# Reviewing a minibinder against BamD

The starting design is a 66-residue minibinder with two helices, set against BamD, a subunit of the beta-barrel assembly machine, from Cytophagales. All structures and outcomes here are computed, so every change in binding is a prediction rather than a measurement.

Target sequence: MHMTITFRNILLLTIAFASVACSEFRKIQKSGDWKVKYNAALEYYDEGDYYKAGVLLEEILPIIRGTEEAELANFRHAYAYFHQKQYILSSHYFKLFTEVYGRSEYVEEAQYMYAFSLYKQSPQSSLDQTSTYEAIAAMQNFLNRYPFSEYAEKADDLIDEMQVKLERKAYDNAKLYYQLRRYKAALIAFDNFQYDYPDSKFNEEIAFLAIETAFDLAEVSIRTKQEERYQNTVDLYQKFVDKYPDSKYLKRAEKFYADSIEQLTTFADQNNKNQ

Starting design: MKIERFIELIQLLQKFVKIVKTLLKLLKSISSGSSDPSTRERLKKIFEFQFRQFKQDLQIFLAEDD

The predicted pose of the binder on its target:
Amino acid sequence: MHMTITFRNILLLTIAFASVACSEFRKIQKSGDWKVKYNAALEYYDEGDYYKAGVLLEEILPIIRGTEEAELANFRHAYAYFHQKQYILSSHYFKLFTEVYGRSEYVEEAQYMYAFSLYKQSPQSSLDQTSTYEAIAAMQNFLNRYPFSEYAEKADDLIDEMQVKLERKAYDNAKLYYQLRRYKAALIAFDNFQYDYPDSKFNEEIAFLAIETAFDLAEVSIRTKQEERYQNTVDLYQKFVDKYPDSKYLKRAEKFYADSIEQLTTFADQNNKNQ
Amino acid sequence: MKIERFIELIQLLQKFVKIVKTLLKLLKSISSGSSDPSTRERLKKIFEFQFRQFKQDLQIFLAEDD
Repeated sequence: MHMTITFRNILLLTIAFASVACSEFRKIQKSGDWKVKYNAALEYYDEGDYYKAGVLLEEILPIIRGTEEAELANFRHAYAYFHQKQYILSSHYFKLFTEVYGRSEYVEEAQYMYAFSLYKQSPQSSLDQTSTYEAIAAMQNFLNRYPFSEYAEKADDLIDEMQVKLERKAYDNAKLYYQLRRYKAALIAFDNFQYDYPDSKFNEEIAFLAIETAFDLAEVSIRTKQEERYQNTVDLYQKFVDKYPDSKYLKRAEKFYADSIEQLTTFADQNNKNQ
Repeated sequence: MKIERFIELIQLLQKFVKIVKTLLKLLKSISSGSSDPSTRERLKKIFEFQFRQFKQDLQIFLAEDD
């Protein structure tokens, strides 16, 4: 009995409070005075009601162009979208702010928040990474312009994070071609990875996988192409040993090398007997 | 398979469309004469990245096993 009465009373108070808040907001929206909307939007923003702040600011921005209030209104408008996690819109409005208000005390922060809003759009590594590269470019431009900014260390950290994401995607994609038995595609992807990421921690493994893939390609090739492809395996092994003499992959790589040499002797023997 | 190769081709075409869109933005930025130099530099870098990725993907698409 008391538990149900207490729950009912809490629910009724919650409904009454919500009803009053909605009515007050609608009265402000219906005001013909943009200053009423402006002041209310700043209060909603300070209270953390970014939806209501954003709605009011969106309504007045076309009207208040050229006023002294327009600068702060535009800046808070961009942030209202950012706090609502609408990062496409926040990046657009922060960019616009930096273009219109280039002398603002907020312009450095707006340029950072533009790049950060692009960063927040960066998807997981398995998806298309064009937006990730766009965010990296924006963060690099920020650092070039504001190298001593309070945001500089964070911008550096975010660039590193996004670069690791790009590298991981390329690594996973290259291995996927091998897993799908697309050996020529895998070999091309391994070469592209080593070219794009010459200092990657994955390059020792990628170089070994290239040996294994070249061998597997030779094994499934028609006889007329096998000699060339076993020789490629041998050549890749020799490069691998030269670059990674203490690799944990050496025994496995050596087996592919030895098996390739054995196959190559069968071609040499056939050539001698057929002559 | 035929469907799998068709999906790859569609993905290549979608990437090509993205490159064309970036190039058009870059050309618009140059022709307007009032664009921010940092915006042009950023668009150039994005175009270079997209083009390199497309070139690599095309190279892989054209790589057929025997």

Residues numbered up to 66 are the binder's, and all higher numbers are the target's. The binder's second helix makes most of the contacts. Near its start, Arg42 hydrogen-bonds to Tyr114 and forms a salt bridge with Glu134. In the middle, Phe49 rests on Tyr133, while Arg52 and Gln56 engage Asp196. Toward its end, Ile60 lies against Tyr177, Ala185, Ile188 and Ala189. The first helix adds salt bridges from Glu8 to Arg182 and from Lys18 to Asp128.

## Lys18 to Arg, Ile60 to Glu, Ala63 to Arg

Predicted affinity is far lower, and the starting design stays. The variant cannot be placed reliably, so its contacts are unknown. A plausible cause is that Glu60 brings a charge to the largely nonpolar patch isoleucine covered, though either helical arginine could contribute.

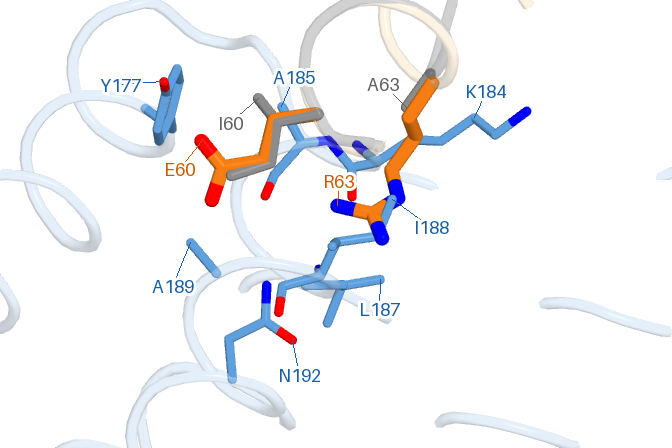
Ile60 to Glu and Ala63 to Arg, overlaid on the earlier pose near Tyr177, Ala185 and Ile188, with old side chains gray, new ones orange and target residues blue. Throughout, dashed lines are the polar contacts of just the one model drawn; a bond that most other predictions lack is treated as absent in the text.

## Arg42 to Glu, Ile46 to Val, Arg52 to Lys

The predicted effect is positive, and this variant becomes the best design so far. Glu42 gives up the salt bridge to Glu134 but keeps the Tyr114 hydrogen bond, and adds packing against Tyr114 and Asn141. Val46 and Lys52 preserve their predecessors' contacts with Glu134 and Asp196. Lys45 gains a hydrogen bond to Asn141, while Asp66 loses two salt bridges. A closer fit at position 42 may explain the gain, although no swap is isolated.

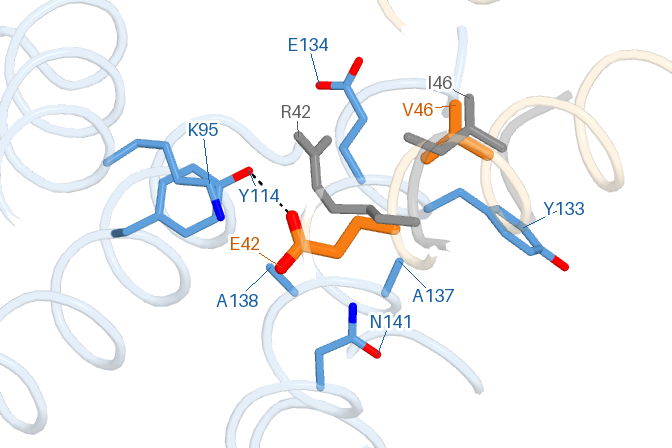
Arg42 to Glu and Ile46 to Val, with target Tyr114, Glu134, Ala137 and Asn141.

## Ile3 to Glu, Phe6 to Leu, Gln56 to Ala

These swaps are predicted to be deleterious and are dropped. Positions 3 and 6 have no lasting contact with the target in either form. Ala56 cannot hydrogen-bond to Asp196 and only grazes Asn192, making it the likeliest cause, though the other swaps could affect the binder's own fold.

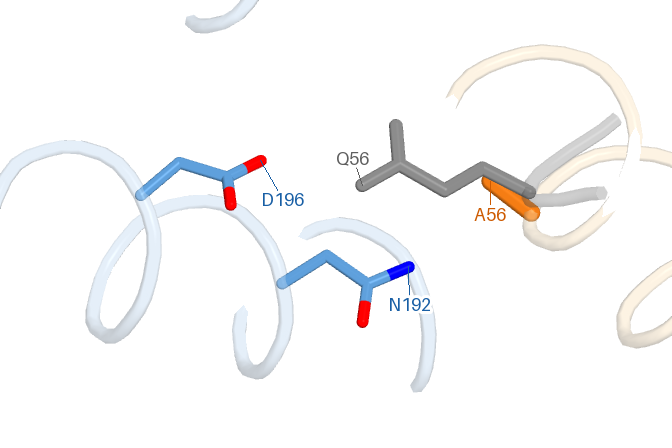
Gln56 to Ala beside target Asn192 and Asp196.

## Ser35 to Gly, Thr39 to Leu, Ala63 to Ser

The combination is predicted to be neutral and is not kept. Leu39 loses threonine's hydrogen bond to Lys95, while Glu42 gains one to Asn141. Loop position 35 stays off the target. Ser63 retains the bond to Lys184, which runs through the backbone and needs no particular side chain.

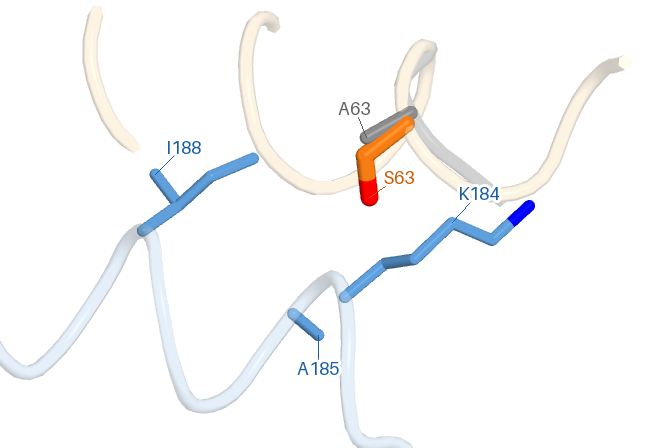
Ala63 to Ser near target Lys184, Ala185 and Ile188.

## Asp36 to Glu, Ile60 to Trp, Ala63 to Gln

The predicted effect is strongly negative, and the variant is set aside. No dependable binding arrangement emerges. Tryptophan is hydrophobic, but may be too bulky for the space isoleucine fills. Both variants that cannot be placed change positions 60 and 63 together, so the blame remains uncertain.

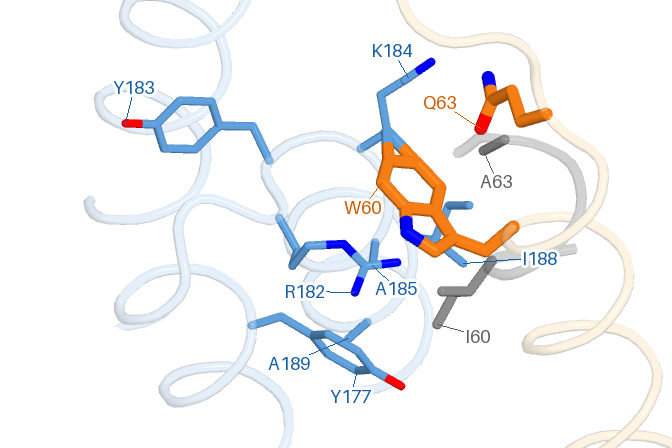
Ile60 to Trp and Ala63 to Gln, with target Tyr177, Lys184, Ala185 and Ile188.

## Glu8 to Gln, Gln50 to Asp, Gln56 to Lys

Predicted affinity is much lower, so none of these carries forward. Lys56 makes a salt bridge with Asp196, and Asp66 regains its two. However, Gln8 loses the bridge to Arg182, Asp50 slips out of contact, and Glu42 stops packing on Ala137. These losses do not clearly explain so large a drop, but extra salt bridges evidently guarantee nothing.

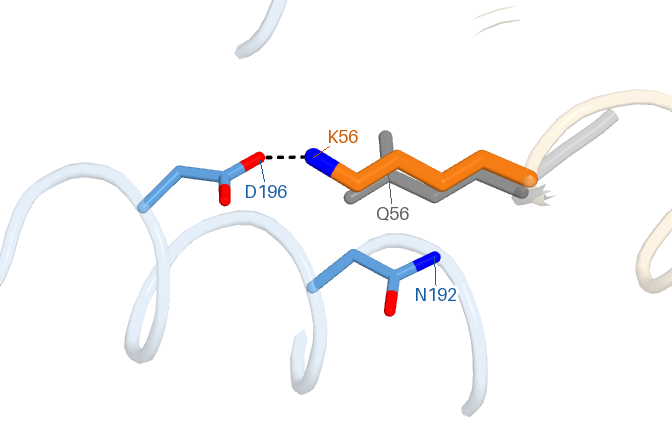
Gln56 to Lys beside target Asn192 and Asp196.

## Ser35 to Ala, Glu41 to Ile, Phe49 to Glu

Predicted affinity is essentially unchanged, and the best design so far stands. Positions 35 and 41 still have little to do with the target. Glu49 lies against Tyr133 as phenylalanine did, suggesting that this contact alone does not demand a ring. New hydrogen bonds from Glu42 and Glu64 could also mask a cost.

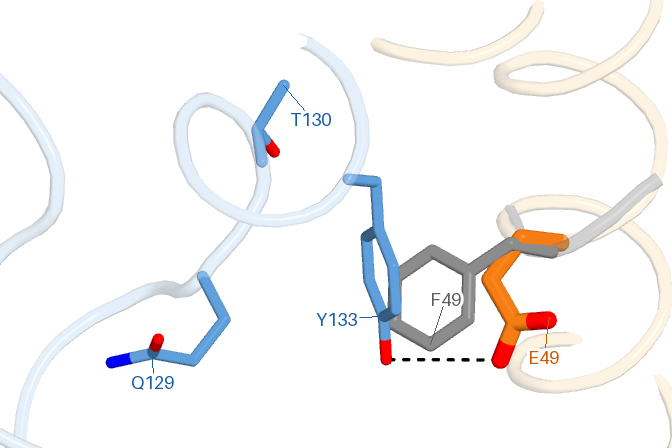
Phe49 to Glu near target Gln129, Thr130 and Tyr133.

## Glu42 to Asp, Ile60 to Val, Asp66 to Glu

Here the predicted effect is negative, and the swaps are discarded. Asp42, one carbon shorter, hydrogen-bonds to Asn141 but loses the Tyr114 bond and all of glutamate's packing. Val60 keeps the same three partners as isoleucine, and the tail residue remains marginal. Reach at position 42 therefore seems to matter beyond charge alone.

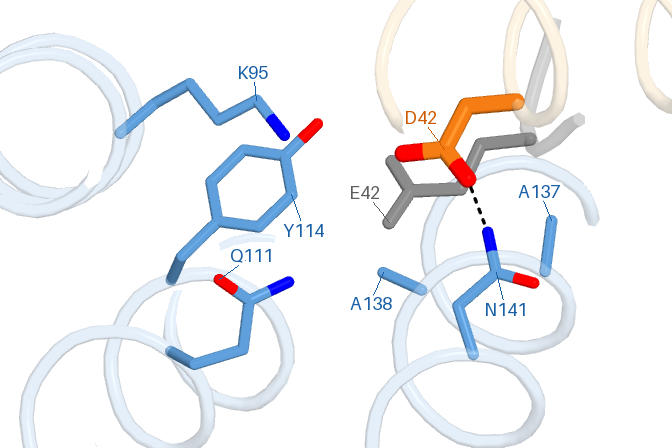
Glu42 to Asp, with target Tyr114, Ala137, Ala138 and Asn141.

## Lys45 to Thr, Phe49 to Tyr, Gln53 to Asp

This variant is predicted to be beneficial and takes over as the best design so far. Tyr49 extends beyond Tyr133 to Ile136 and Leu166, covering more nonpolar surface, which is a likely source of the gain. Thr45 stays on Ala137 but surrenders lysine's hydrogen bonds to Gln140 and Asn141. Asp53 just brushes Tyr133. Elsewhere, Gln50 settles against Tyr133, Glu42 bonds to Asn141, and Gln59 bonds to Asn192.

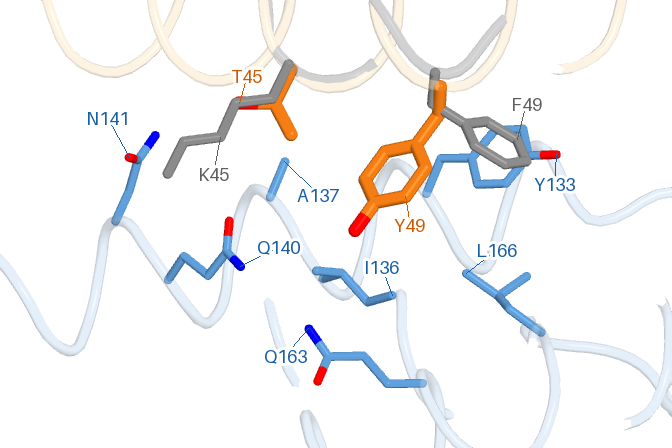
Phe49 to Tyr and Lys45 to Thr, with target Tyr133, Ile136, Ala137 and Leu166.

## Glu41 to Arg, Ala63 to Glu, Glu64 to Ile

The predicted effect is negligible, and nothing is adopted. Ile64 exchanges a salt bridge with Arg182 and a hydrogen bond to the Ala185 backbone for packing on Ala185. Glu63 adds contact with Ile188, while Arg41 remains peripheral. Gains in packing may offset the polar losses.

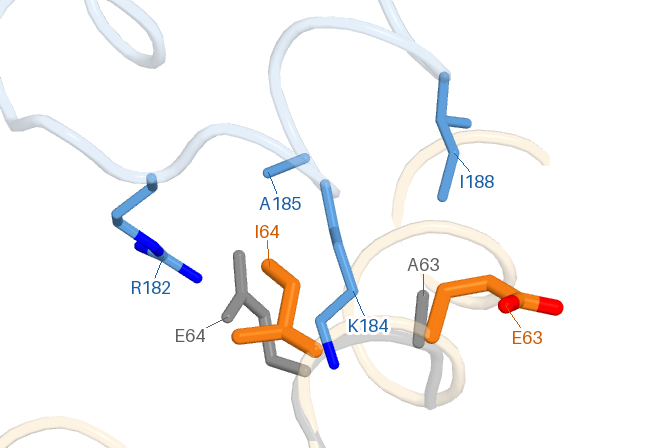
Glu64 to Ile and Ala63 to Glu near target Arg182, Lys184, Ala185 and Ile188.

## Glu8 to Asn, Gln50 to Leu, Gln56 to His

Predicted affinity is higher, making this the best design so far. His56, whose ring can donate and accept hydrogen bonds, now bonds to both Asn192 and Asp196. Leu50 offers Tyr133 a fully nonpolar neighbor. Either could drive the gain, which comes despite Asn8 losing the Arg182 salt bridge. That bridge thus seems an unlikely explanation for the earlier drop with Gln8.

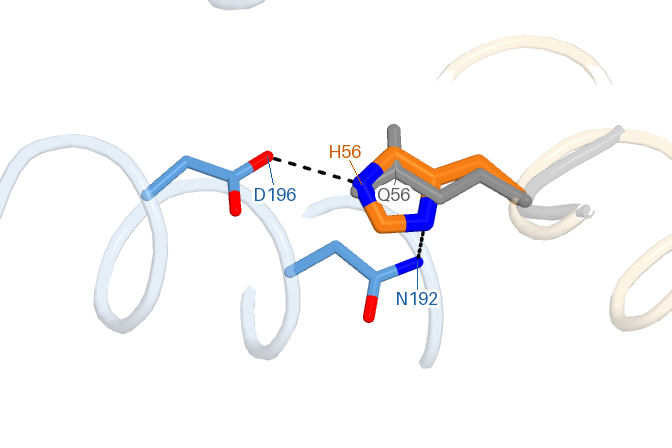
Gln56 to His beside target Asn192 and Asp196.

## Asn8 to Glu, Lys21 to Ser, Glu41 to Arg

Together these are predicted to be neutral, and they are left behind. Glu8 restores the Arg182 bridge, Arg41 hydrogen-bonds to Asn141, and position 21 stays clear of the target. Meanwhile, the salt bridges from Asp36 to Arg145 and from Lys52 to Asp196 disappear, so the polar changes may cancel.

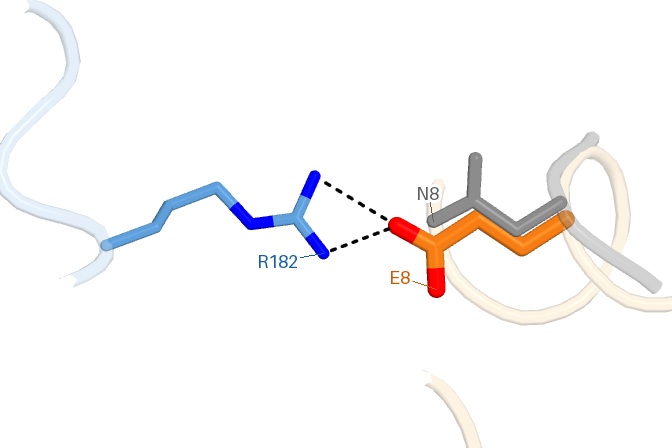
Asn8 to Glu beside target Arg182.

## Thr45 to Glu, Asp53 to Leu, Asp66 to Glu

The predicted effect is sharply negative, and the best design so far is retained. Glu45 still packs on Ala137, Leu53 makes no steady contact, and Glu66 remains marginal. The clearer losses are indirect: Tyr49 leaves Ile136 and Leu50 leaves Tyr133. The swaps may shift the middle of the helix off this surface.

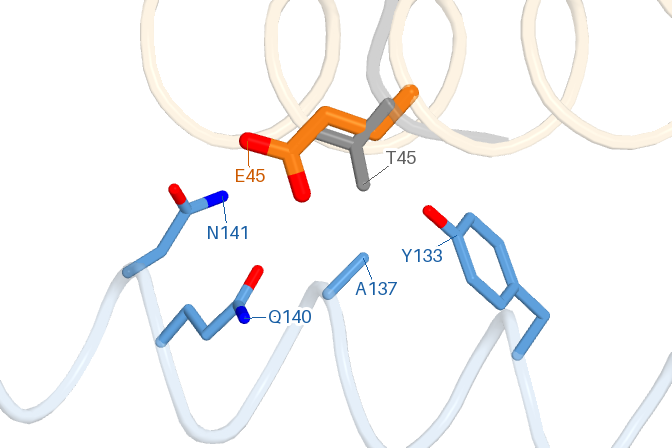
Thr45 to Glu, with target Tyr133, Ala137, Gln140 and Asn141.

## Tyr49 to Trp, Lys52 to Gln, Asp53 to Leu

This set is predicted to be highly deleterious and is not carried forward. Trp49, though larger, loses Leu166, and uncharged Gln52 forfeits the Asp196 salt bridge. Leu53 now packs on Tyr133 while Leu50 no longer does. Both variants containing Leu53 lose that Leu50 contact, which casts suspicion on Leu53 without isolating it.

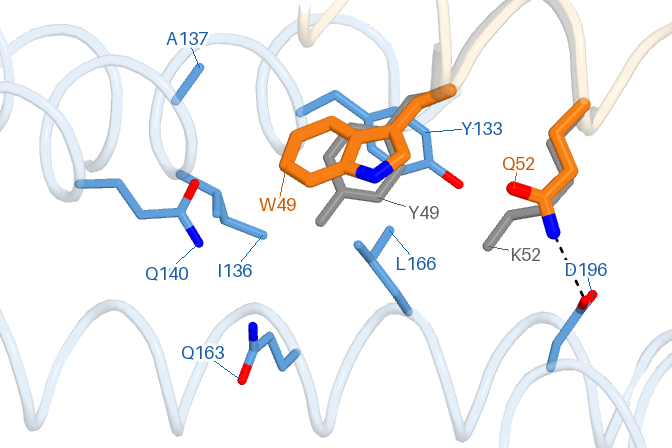
Tyr49 to Trp and Lys52 to Gln, with target Tyr133, Ile136, Leu166 and Asp196.

## Asp36 to Phe, Val46 to Thr, Leu50 to Gln

Predicted affinity is lower, and the swaps are dropped. Phe36 trades the Arg145 salt bridge for packing on Glu99. Thr46, similar to valine in shape but more polar, only skims Glu134, while Gln50 still rests on Tyr133. Glu42 gains a bridge to Lys95, but Lys52 loses its own to Asp196. Looser packing and lost charge pairs may both contribute.

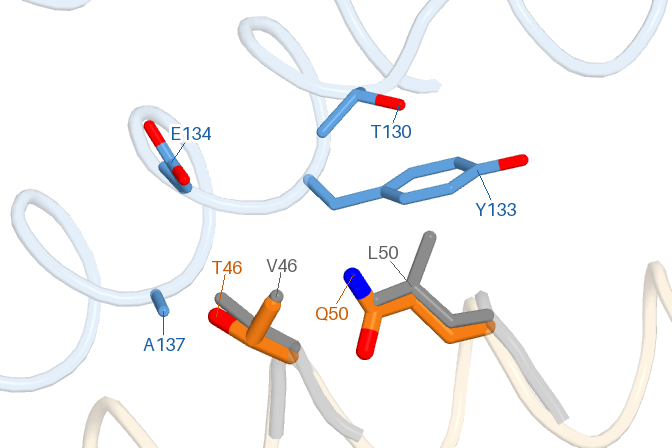
Val46 to Thr and Leu50 to Gln near target Thr130, Tyr133, Glu134 and Ala137.

## The resulting design

The best design overall carries Asn8, Glu42, Thr45, Val46, Tyr49, Leu50, Lys52, Asp53 and His56. Its interface is modelled with confidence, and its predicted affinity is far higher than that of the start.

Final sequence: MKIERFINLIQLLQKFVKIVKTLLKLLKSISSGSSDPSTREELKTVFEYLFKDFKHDLQIFLAEDD

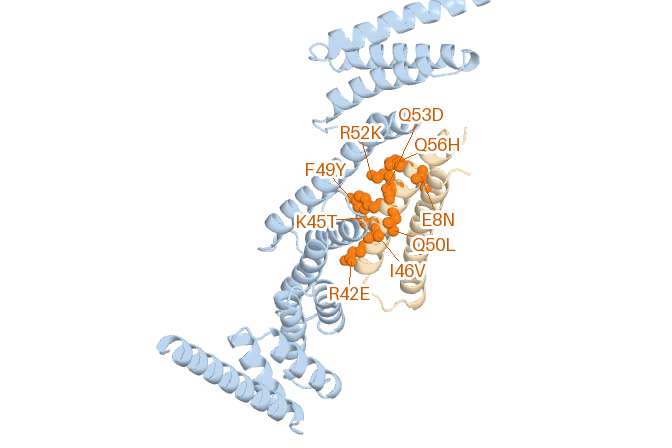
The whole final complex, with the target pale blue, the binder pale orange and side chains that differ from the start as orange spheres.

## What the predictions favor

The second helix carries the interface, although grouped swaps leave each residue's share uncertain. At binder position 42, the predictions favor glutamate, long enough to reach both Tyr114 and Asn141. The middle suits compact residues at 45 and 46, tyrosine at 49 across Tyr133, Ile136 and Leu166, and leucine at 50. Asn192 and Asp196 are well served by a positive residue at 52 and hydrogen-bonding histidine at 56. Position 60 suits a medium-sized aliphatic side chain against Tyr177, Ala185 and Ile188.

The predictions argue against charge or great bulk at 60, shortened side chains at 42 and 56, leucine at 53, and probably tryptophan at 49. Positions 8, 35, 41 and 64 appear more forgiving, and adding a salt bridge at the edge of the interface does not reliably raise predicted affinity.